# A helical minibinder against a phage tail terminator protein

The starting design is a 73-residue helical minibinder that lays its first helix across a sheet of the target, a phage tail terminator protein from Alteromonadales.

Target: MNYLALGELLISRLTDITEFIDVLSGEQLSKVTEENLSTPAAHVVYLGDAIDKTAQGGVISKIKQRWMVVIAVQTFDSRDAQQEAGELMGKVFEQLQGWKPAPEFTNLHRESAGTPPLYKNGYGYFPLLFTTHMTIKGKRT

Starting binder: DEEEEDEKLGSRALFKLLILALAVSLGPDESFYEREMSEIEDIKKKITNPKLRRKIDEETSEVEAAYDRLSNQ

Computed backbone of the complex, before any changes:
Amino acid sequence: MNYLALGELLISRLTDITEFIDVLSGEQLSKVTEENLSTPAAHVVYLGDAIDKTAQGGVISKIKQRWMVVIAVQTFDSRDAQQEAGELMGKVFEQLQGWKPAPEFTNLHRESAGTPPLYKNGYGYFPLLFTTHMTIKGKRT
Amino acid sequence: DEEEEDEKLGSRALFKLLILALAVSLGPDESFYEREMSEIEDIKKKITNPKLRRKIDEETSEVEAAYDRLSNQ
């Protein structure tokens, strides 16, 4: 079982949104430069997990994973950037909310984070938070 | 060449800091934060250009301040 398999599944799913020039993983961050950032783009970032509960003396764990999708757009005019990002956010929500990525993951849920966009060096970055659950069973021995 | 390597490393570190800033604002997670900061430090140590290292230090300090503020609420 690949514990982080959702990363590649998210990239594949988001690639169906043809408006994105690039959909990148955290592994591909080293290929991003300020000169070569192609927008609009999506970045898929694993943020970690939490153990919701355990059973059978800790043999069984129910785990929540947190995944961030960052929409990056160019900001020649902040009003145009917000409109472009808003349309892309809608498309991302349509592709990801309620989506069951594989048998080992539950449907994705969007979490409200109240996080404003970040504007830096001519780009706007719009973070989105999604969660999923999975069950892990240890072998005991 | 050395200048091209510094630019790649600098871009990687600065983008990781930007992503970390966004992640912290969505809800600080100590283990993710510490891992990312350690990786950023490792990248910075390979950079030879002192101006670029200073820029990374400045951005790192801003993220640290945000993390401290948000994790103490």

Binder Phe15, Leu18, Ile19, Leu22 and Leu26 form a hydrophobic stripe along that helix. Phe32 from the second helix rests on target Leu47, and Glu59 from the third pairs with target Lys120. All structures and binding outcomes here are computed, not measured. Replaced residues always belong to the binder, and the residues they contact to the target.

## The hydrophobic face

The first mutant changes lysine 16 to tyrosine, leucine 22 to glutamine and phenylalanine 32 to leucine. Lys16 has no steady contact, Leu22 lies on Met68, Val70, Leu118 and Pro127, and Phe32 meets Leu47. Introducing these replacements is predicted to lower binding sharply. No reliable pose emerges; burying a polar amide in an oily patch is one plausible cause.

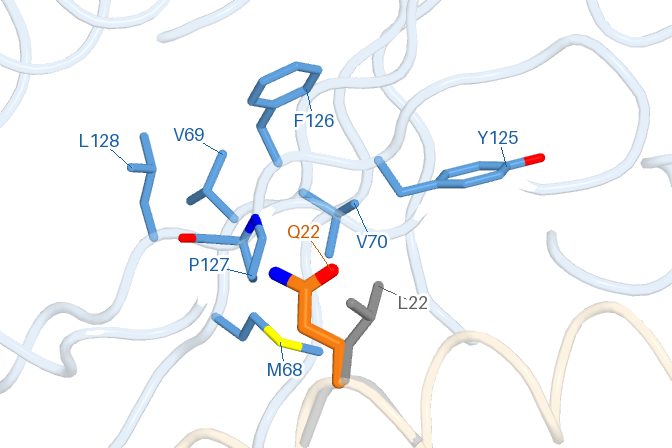
Leucine 22 to glutamine, overlaid on the earlier pose near target Met68, Val70 and Pro127, with the old side chain gray, the new orange and target residues blue. Here and below, any dashes link polar atoms that lie close in one sampled model; the text follows the consensus of the predictions, so the two can differ.

Phenylalanine 32 to glycine removes the ring from Leu47. For this mutant, predicted binding is much lower. Its placement is uncertain, suggesting that the ring secures the interface or the binder's fold.

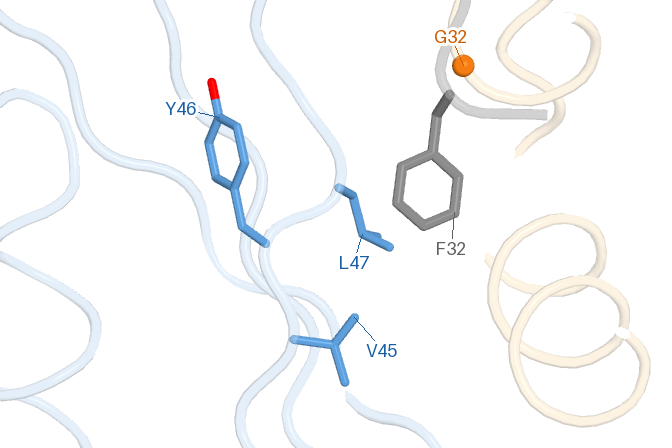
Phenylalanine 32 to glycine, beside target Val45, Tyr46 and Leu47.

Phenylalanine 15 to tyrosine adds a hydroxyl to a ring touching Leu29, Val32 and His43. This mutant is predicted to bind more favorably and becomes the working design. Tyr15 contacts Val32, Glu34 and Tyr125 and hydrogen-bonds to His43, so it probably suits a site that is partly polar.

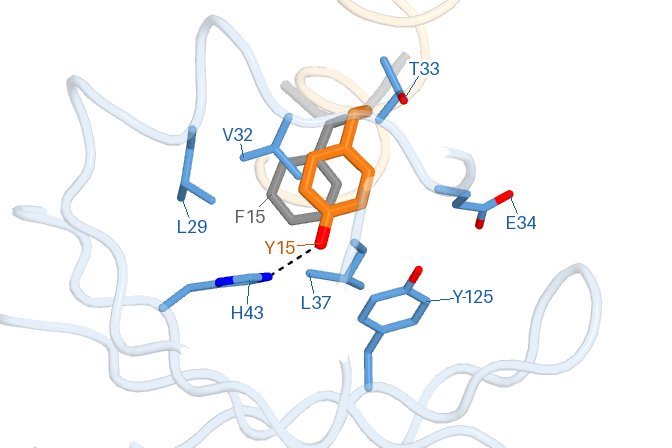
Phenylalanine 15 to tyrosine, among target Val32, Glu34, His43 and Tyr125.

## The two ends of the helical stripe

Next come serine 11 to lysine, leucine 26 to isoleucine and glycine 27 to valine. Ser11 touches Thr33, Leu26 covers Met68, Pro127 and Leu129, and the Gly27 backbone bonds to Arg66. With these in place, predicted binding falls. Lys11 gains a salt bridge to Glu35 and Ile26 spreads its contacts, but the backbone bonds from binder 27 to Arg66 and binder Ser25 to Thr115 disappear, perhaps outweighing those gains.

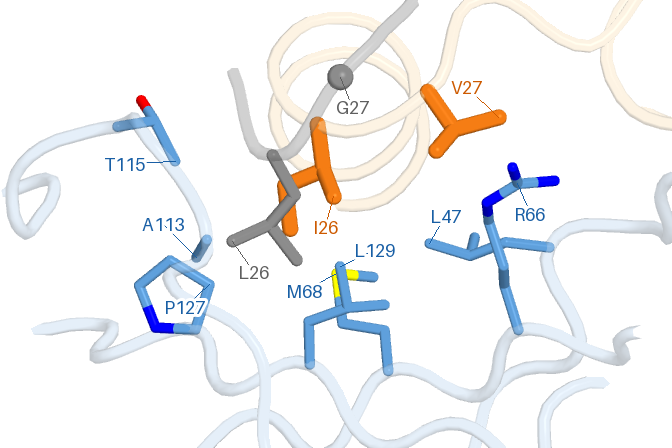
Leucine 26 to isoleucine and glycine 27 to valine, near target Arg66, Met68 and Thr115.

Another mutant combines tyrosine 15 to phenylalanine, leucine 22 to alanine and lysine 55 to glutamate. Tyr15 bonds to His43, Leu22 fills the central patch, and Lys55 has no steady partner. These replacements are expected to weaken binding greatly. The binder adopts a different pose, with the His43 bond gone and Ala22 reaching only Met68, probably too little to anchor it.

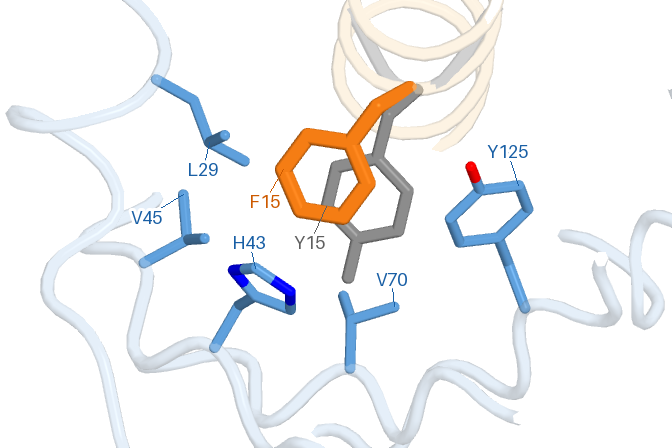
Tyrosine 15 to phenylalanine, with the old binder overlaid on the new pose, near target Leu29, His43 and Tyr125.

Leucine 22 to alanine recurs with arginine 12 to leucine and glycine 27 to phenylalanine. Besides the central Leu22, this affects Arg12, bonded to the Ser30 backbone, and Gly27, bonded to Arg66. For this combination, computed binding is far lower. No dependable pose results, and an underfilled center is again a suspect.

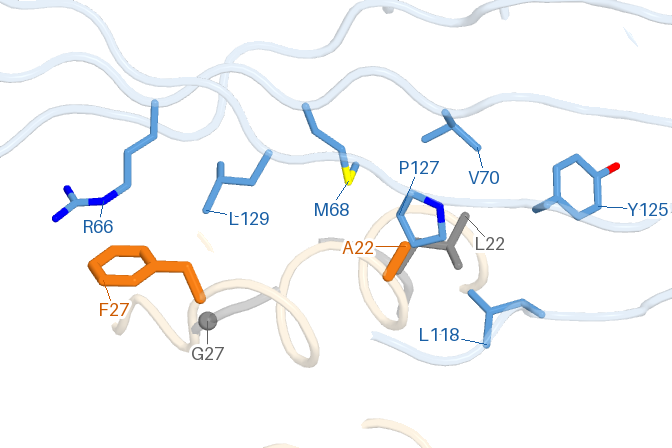
Leucine 22 to alanine and glycine 27 to phenylalanine, near target Arg66, Met68 and Val70.

Serine 11 to lysine is now joined by alanine 23 to glycine and aspartate 68 to glutamate. Ser11 touches Thr33, Ala23 touches Met68, and Asp68 has no steady contact. The mutant is predicted to bind more favorably, and all three replacements enter the working design. Lys11 pairs with Glu35, Gly23 only grazes Leu47 and Met68, and binder Arg35 bonds to the Tyr46 backbone. The charge pair is an appealing explanation, though it is not isolated.

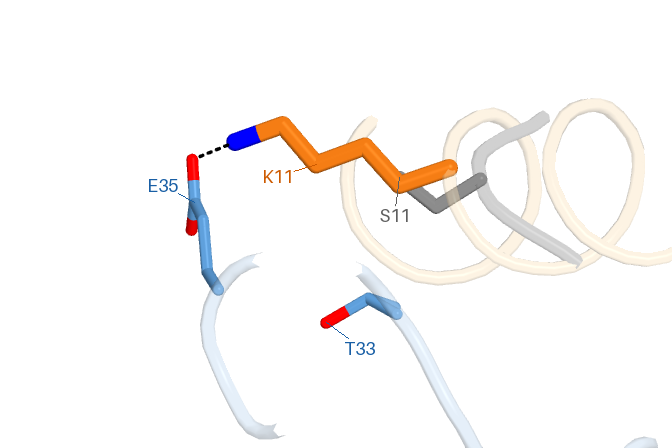
Serine 11 to lysine, beside target Thr33 and Glu35.

The next replacements are tyrosine 15 to phenylalanine, lysine 16 to proline and leucine 26 to isoleucine. Tyr15 bonds to His43, Lys16 brushes Leu29 and Ser30, and the Leu26 backbone now bonds to Arg66. With all three, predicted binding falls steeply. Both hydrogen bonds vanish, as does that from binder Ser25 to Thr115, and proline probably strains the helix.

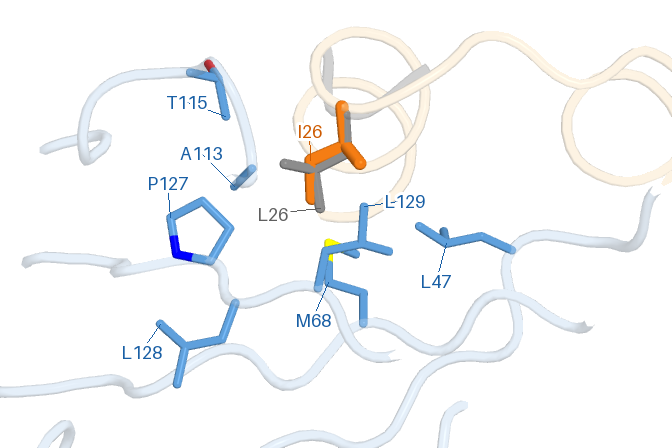
Leucine 26 to isoleucine, near target Leu47, Met68 and Leu129.

Lysine 16 to isoleucine alone alters that light contact with Leu29 and Ser30. It is predicted to leave binding essentially intact and is not retained. Ile16 sits more closely against both, but this peripheral packing apparently adds little.

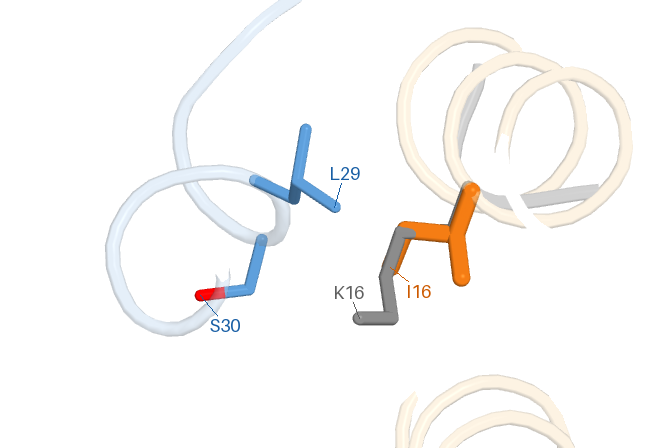
Lysine 16 to isoleucine, beside target Leu29 and Ser30.

## The central patch and its charged rim

Leucine 18 to tryptophan accompanies leucine 26 to glutamine. Leu18 lies against Leu118, Lys120 and Tyr125, and Leu26 against Leu47, Met68 and Pro127. For this pair, predicted binding is lower. Trp18 keeps the same neighbors and Gln26 adds hydrogen bonds to Gly114 and Thr115, but binder Ser25 loses its bond and binder Glu59 its salt bridge. The larger ring may crowd Lys120.

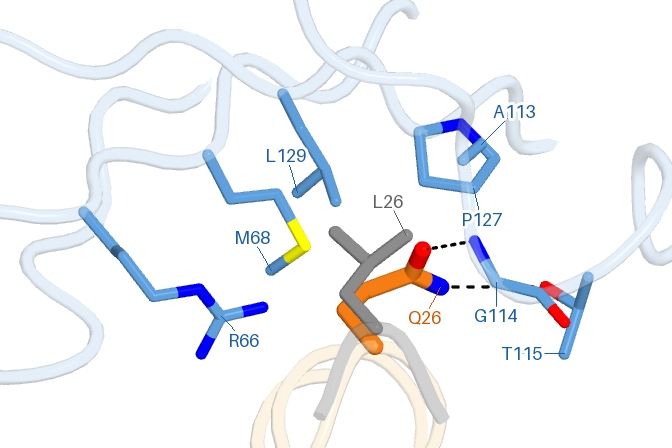
Leucine 26 to glutamine, near target Arg66, Gly114 and Thr115.

Lysine 16 to isoleucine returns, beside Leu29 and Ser30, with glutamate 59 to glutamine at the partner of Lys120. In simulations, this mutant is predicted to bind far less favorably than the working design. Gln59 makes no steady contact. Since Ile16 alone is neutral, the lost charge is the likely cause.

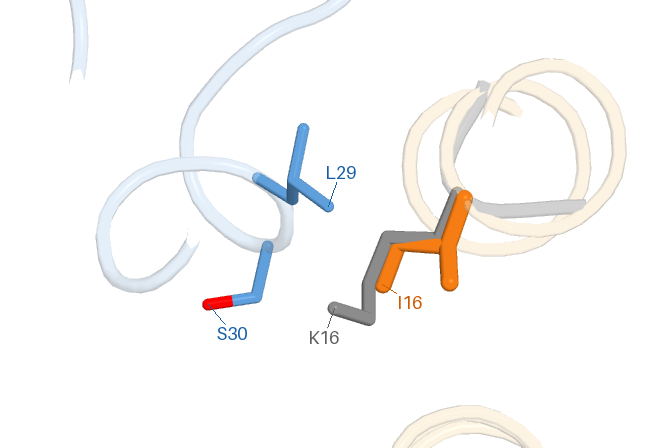
Lysine 16 to isoleucine, with target Leu29 and Ser30.

Tyrosine 15 to methionine, isoleucine 19 to methionine and phenylalanine 32 to leucine alter contacts with His43, Leu29, and Val45 and Leu47, respectively. With these in place, predicted binding drops sharply. The pose is unresolved; flexible aliphatic chains may substitute poorly for two rings.

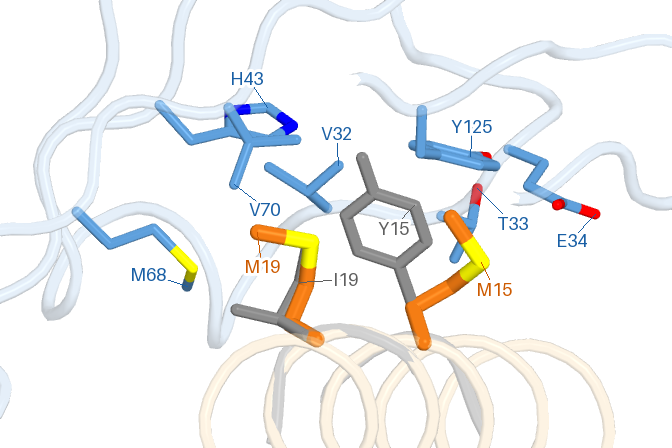
Tyrosine 15 and isoleucine 19 to methionine, overlaid on the earlier pose near target His43, Val70 and Tyr125.

Leucine 22 to valine shortens the central side chain, while aspartate 29 to serine changes a loop residue skimming Leu47 to Asp49 and Arg66. Introducing both is expected to lower binding greatly. Ser29 forms a backbone bond with Leu47, but Val22 no longer reaches Met68 and binder Ser25 loses its bond to Thr115. Valine may be too short here.

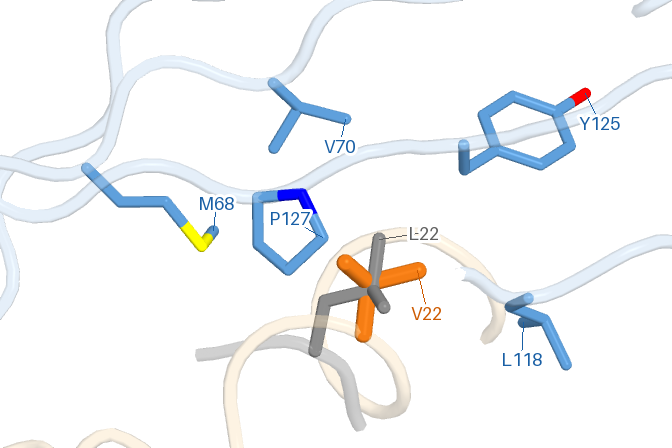
Leucine 22 to valine, among target Met68, Val70, Leu118 and Pro127.

Glycine 27 to glutamate and glutamate 59 to lysine change the partners of Arg66 and Lys120. For this mutant, computed binding is much lower. Glu27 keeps the backbone bond without gaining a salt bridge, while Lys59 sits near Lys120 and probably repels it.

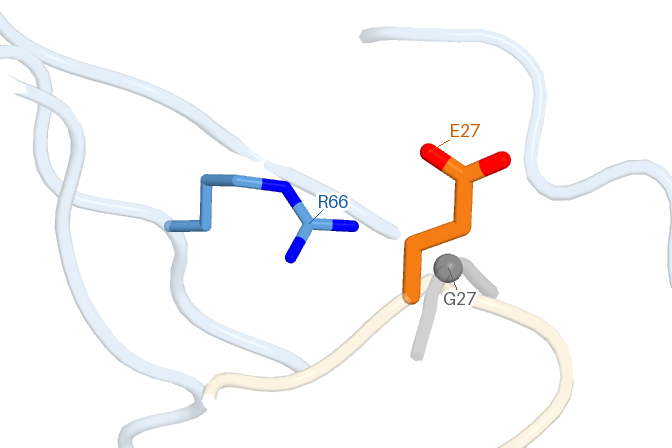
Glycine 27 to glutamate, beside target Arg66.

## The aromatic site and the loop

Tyrosine 15 to histidine comes with glycine 23 to leucine. Tyr15 bonds to His43, and Gly23 lies just off Leu47 and Met68. The mutant is expected to bind far less favorably. No trustworthy pose appears; the smaller ring may fit poorly, or leucine may lack room.

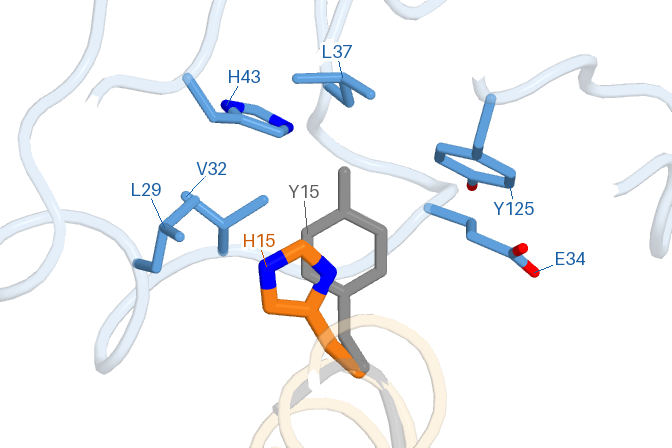
Tyrosine 15 to histidine, overlaid on the earlier pose near target Val32, His43 and Tyr125.

Leucine 26 to isoleucine is now tested alone, where Leu26 covers Leu47, Met68 and Pro127. With isoleucine in place, predicted binding falls. It adds Ala113 and Leu129 as neighbors but loses the backbone bond to Arg66. Branching close to the backbone may fit this helix end less well.

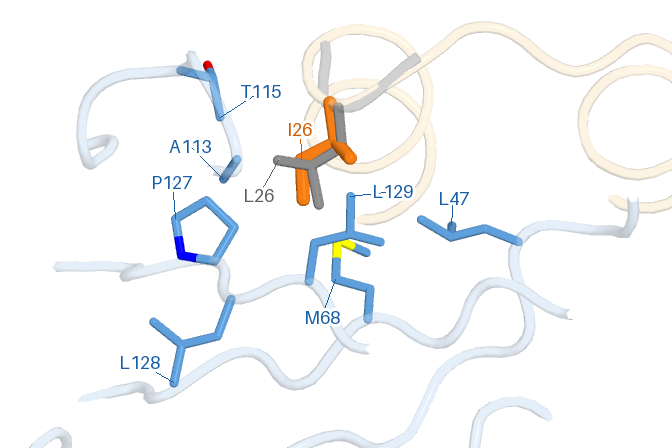
Leucine 26 to isoleucine, among target Leu47, Met68, Ala113 and Leu129.

Lysine 11 to tyrosine replaces the residue that touches Thr33 and pairs with Glu35. It is predicted to lower binding sharply. Tyr11 lies on Val32, Thr33 and Glu34, while binder Tyr15 loses Glu34. The ring probably both forfeits the charge pair and disturbs its neighbor.

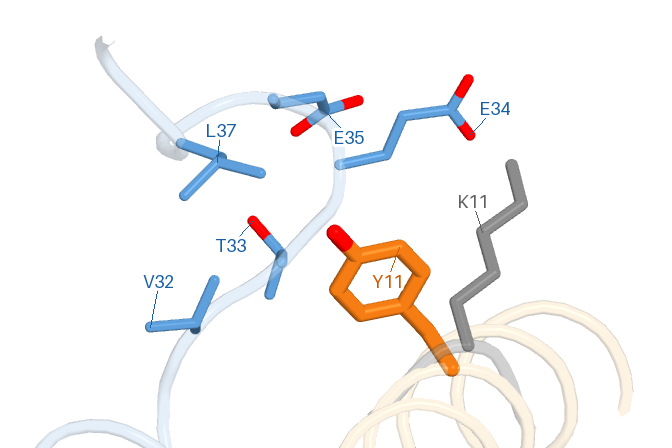
Lysine 11 to tyrosine, near target Val32, Thr33, Glu34 and Glu35.

Tyrosine 15 to phenylalanine, lysine 16 to arginine and glutamate 59 to glutamine affect the His43 bond, the light Leu29 and Ser30 contacts, and the Lys120 pair. For this set, predicted binding is lower. Arg16 remains marginal, and both polar links are lost, which probably accounts for the decline. The contacts do not explain why it is milder than in the earlier Gln59 mutant.

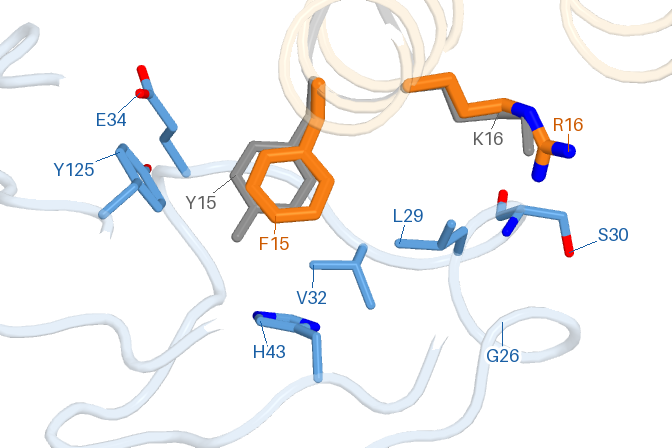
Tyrosine 15 to phenylalanine and lysine 16 to arginine, near target Ser30, His43 and Tyr125.

Lysine 8 to leucine accompanies glycine 27 to valine. Lys8 grazes Thr33, and the Gly27 backbone bonds to Arg66. In simulations, this mutant is predicted to bind more favorably, and it becomes the working design. Leu8 stays marginal, while Val27 nestles against Leu47, Arg66 and Leu129, plausibly repaying the loss of backbone bonds to Arg66 and Tyr46. Valine's earlier showing may reflect the accompanying Ile26, though neither mutant isolates it.

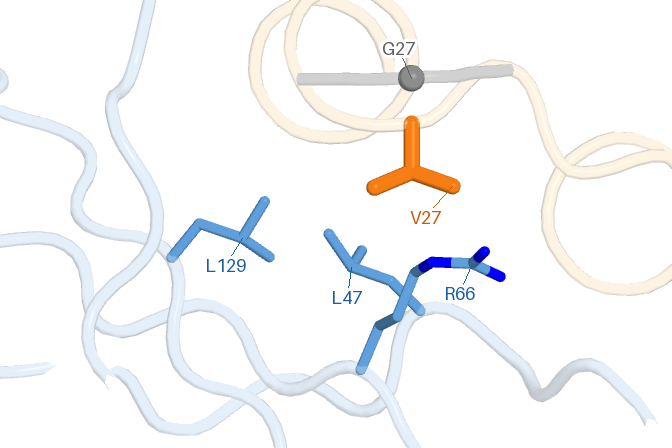
Glycine 27 to valine, against target Leu47, Arg66 and Leu129.

## What the target asks of a binder

This last design, carrying Leu8, Lys11, Tyr15, Gly23, Val27 and Glu68, is the best overall, with a confidently modelled interface and predicted binding far above the start.

Final binder: DEEEEDELLGKRALYKLLILALGVSLVPDESFYEREMSEIEDIKKKITNPKLRRKIDEETSEVEAAYERLSNQ

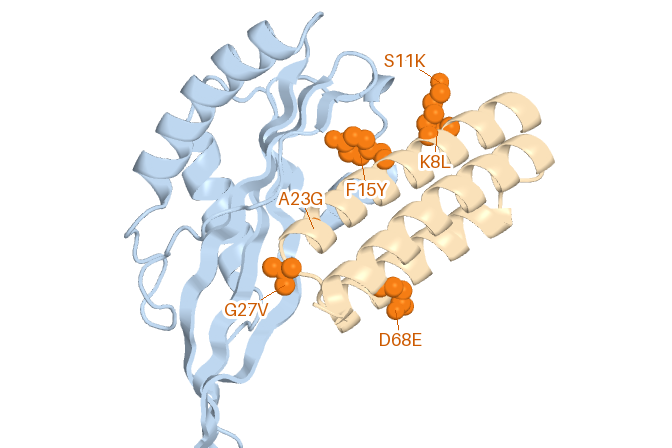
The final complex, with the target pale blue, the binder pale orange and side chains differing from the start as orange spheres.

The predictions favor a hydrophobic stripe of binder Leu18, Ile19, Leu22 and Leu26, with Leu22 centered on target Met68, Val70, Leu118 and Pro127. Phe32, and probably Val27, extend the packing over target Leu47. Position 15 prefers tyrosine, whose ring packs while its hydroxyl can reach His43. At the rim, the predictions favor lysine at 11, opposite Glu35, and glutamate at 59, although its Lys120 salt bridge is not a clear contact in the final model. Position 16 tolerates isoleucine.

They disfavor glycine at 32, isoleucine at 26, tyrosine at 11 and loss of the acid at 59. On evidence from combined replacements, smaller or polar residues at 22 and proline within the first helix are also best avoided. Added contacts alone do not ensure better predicted binding.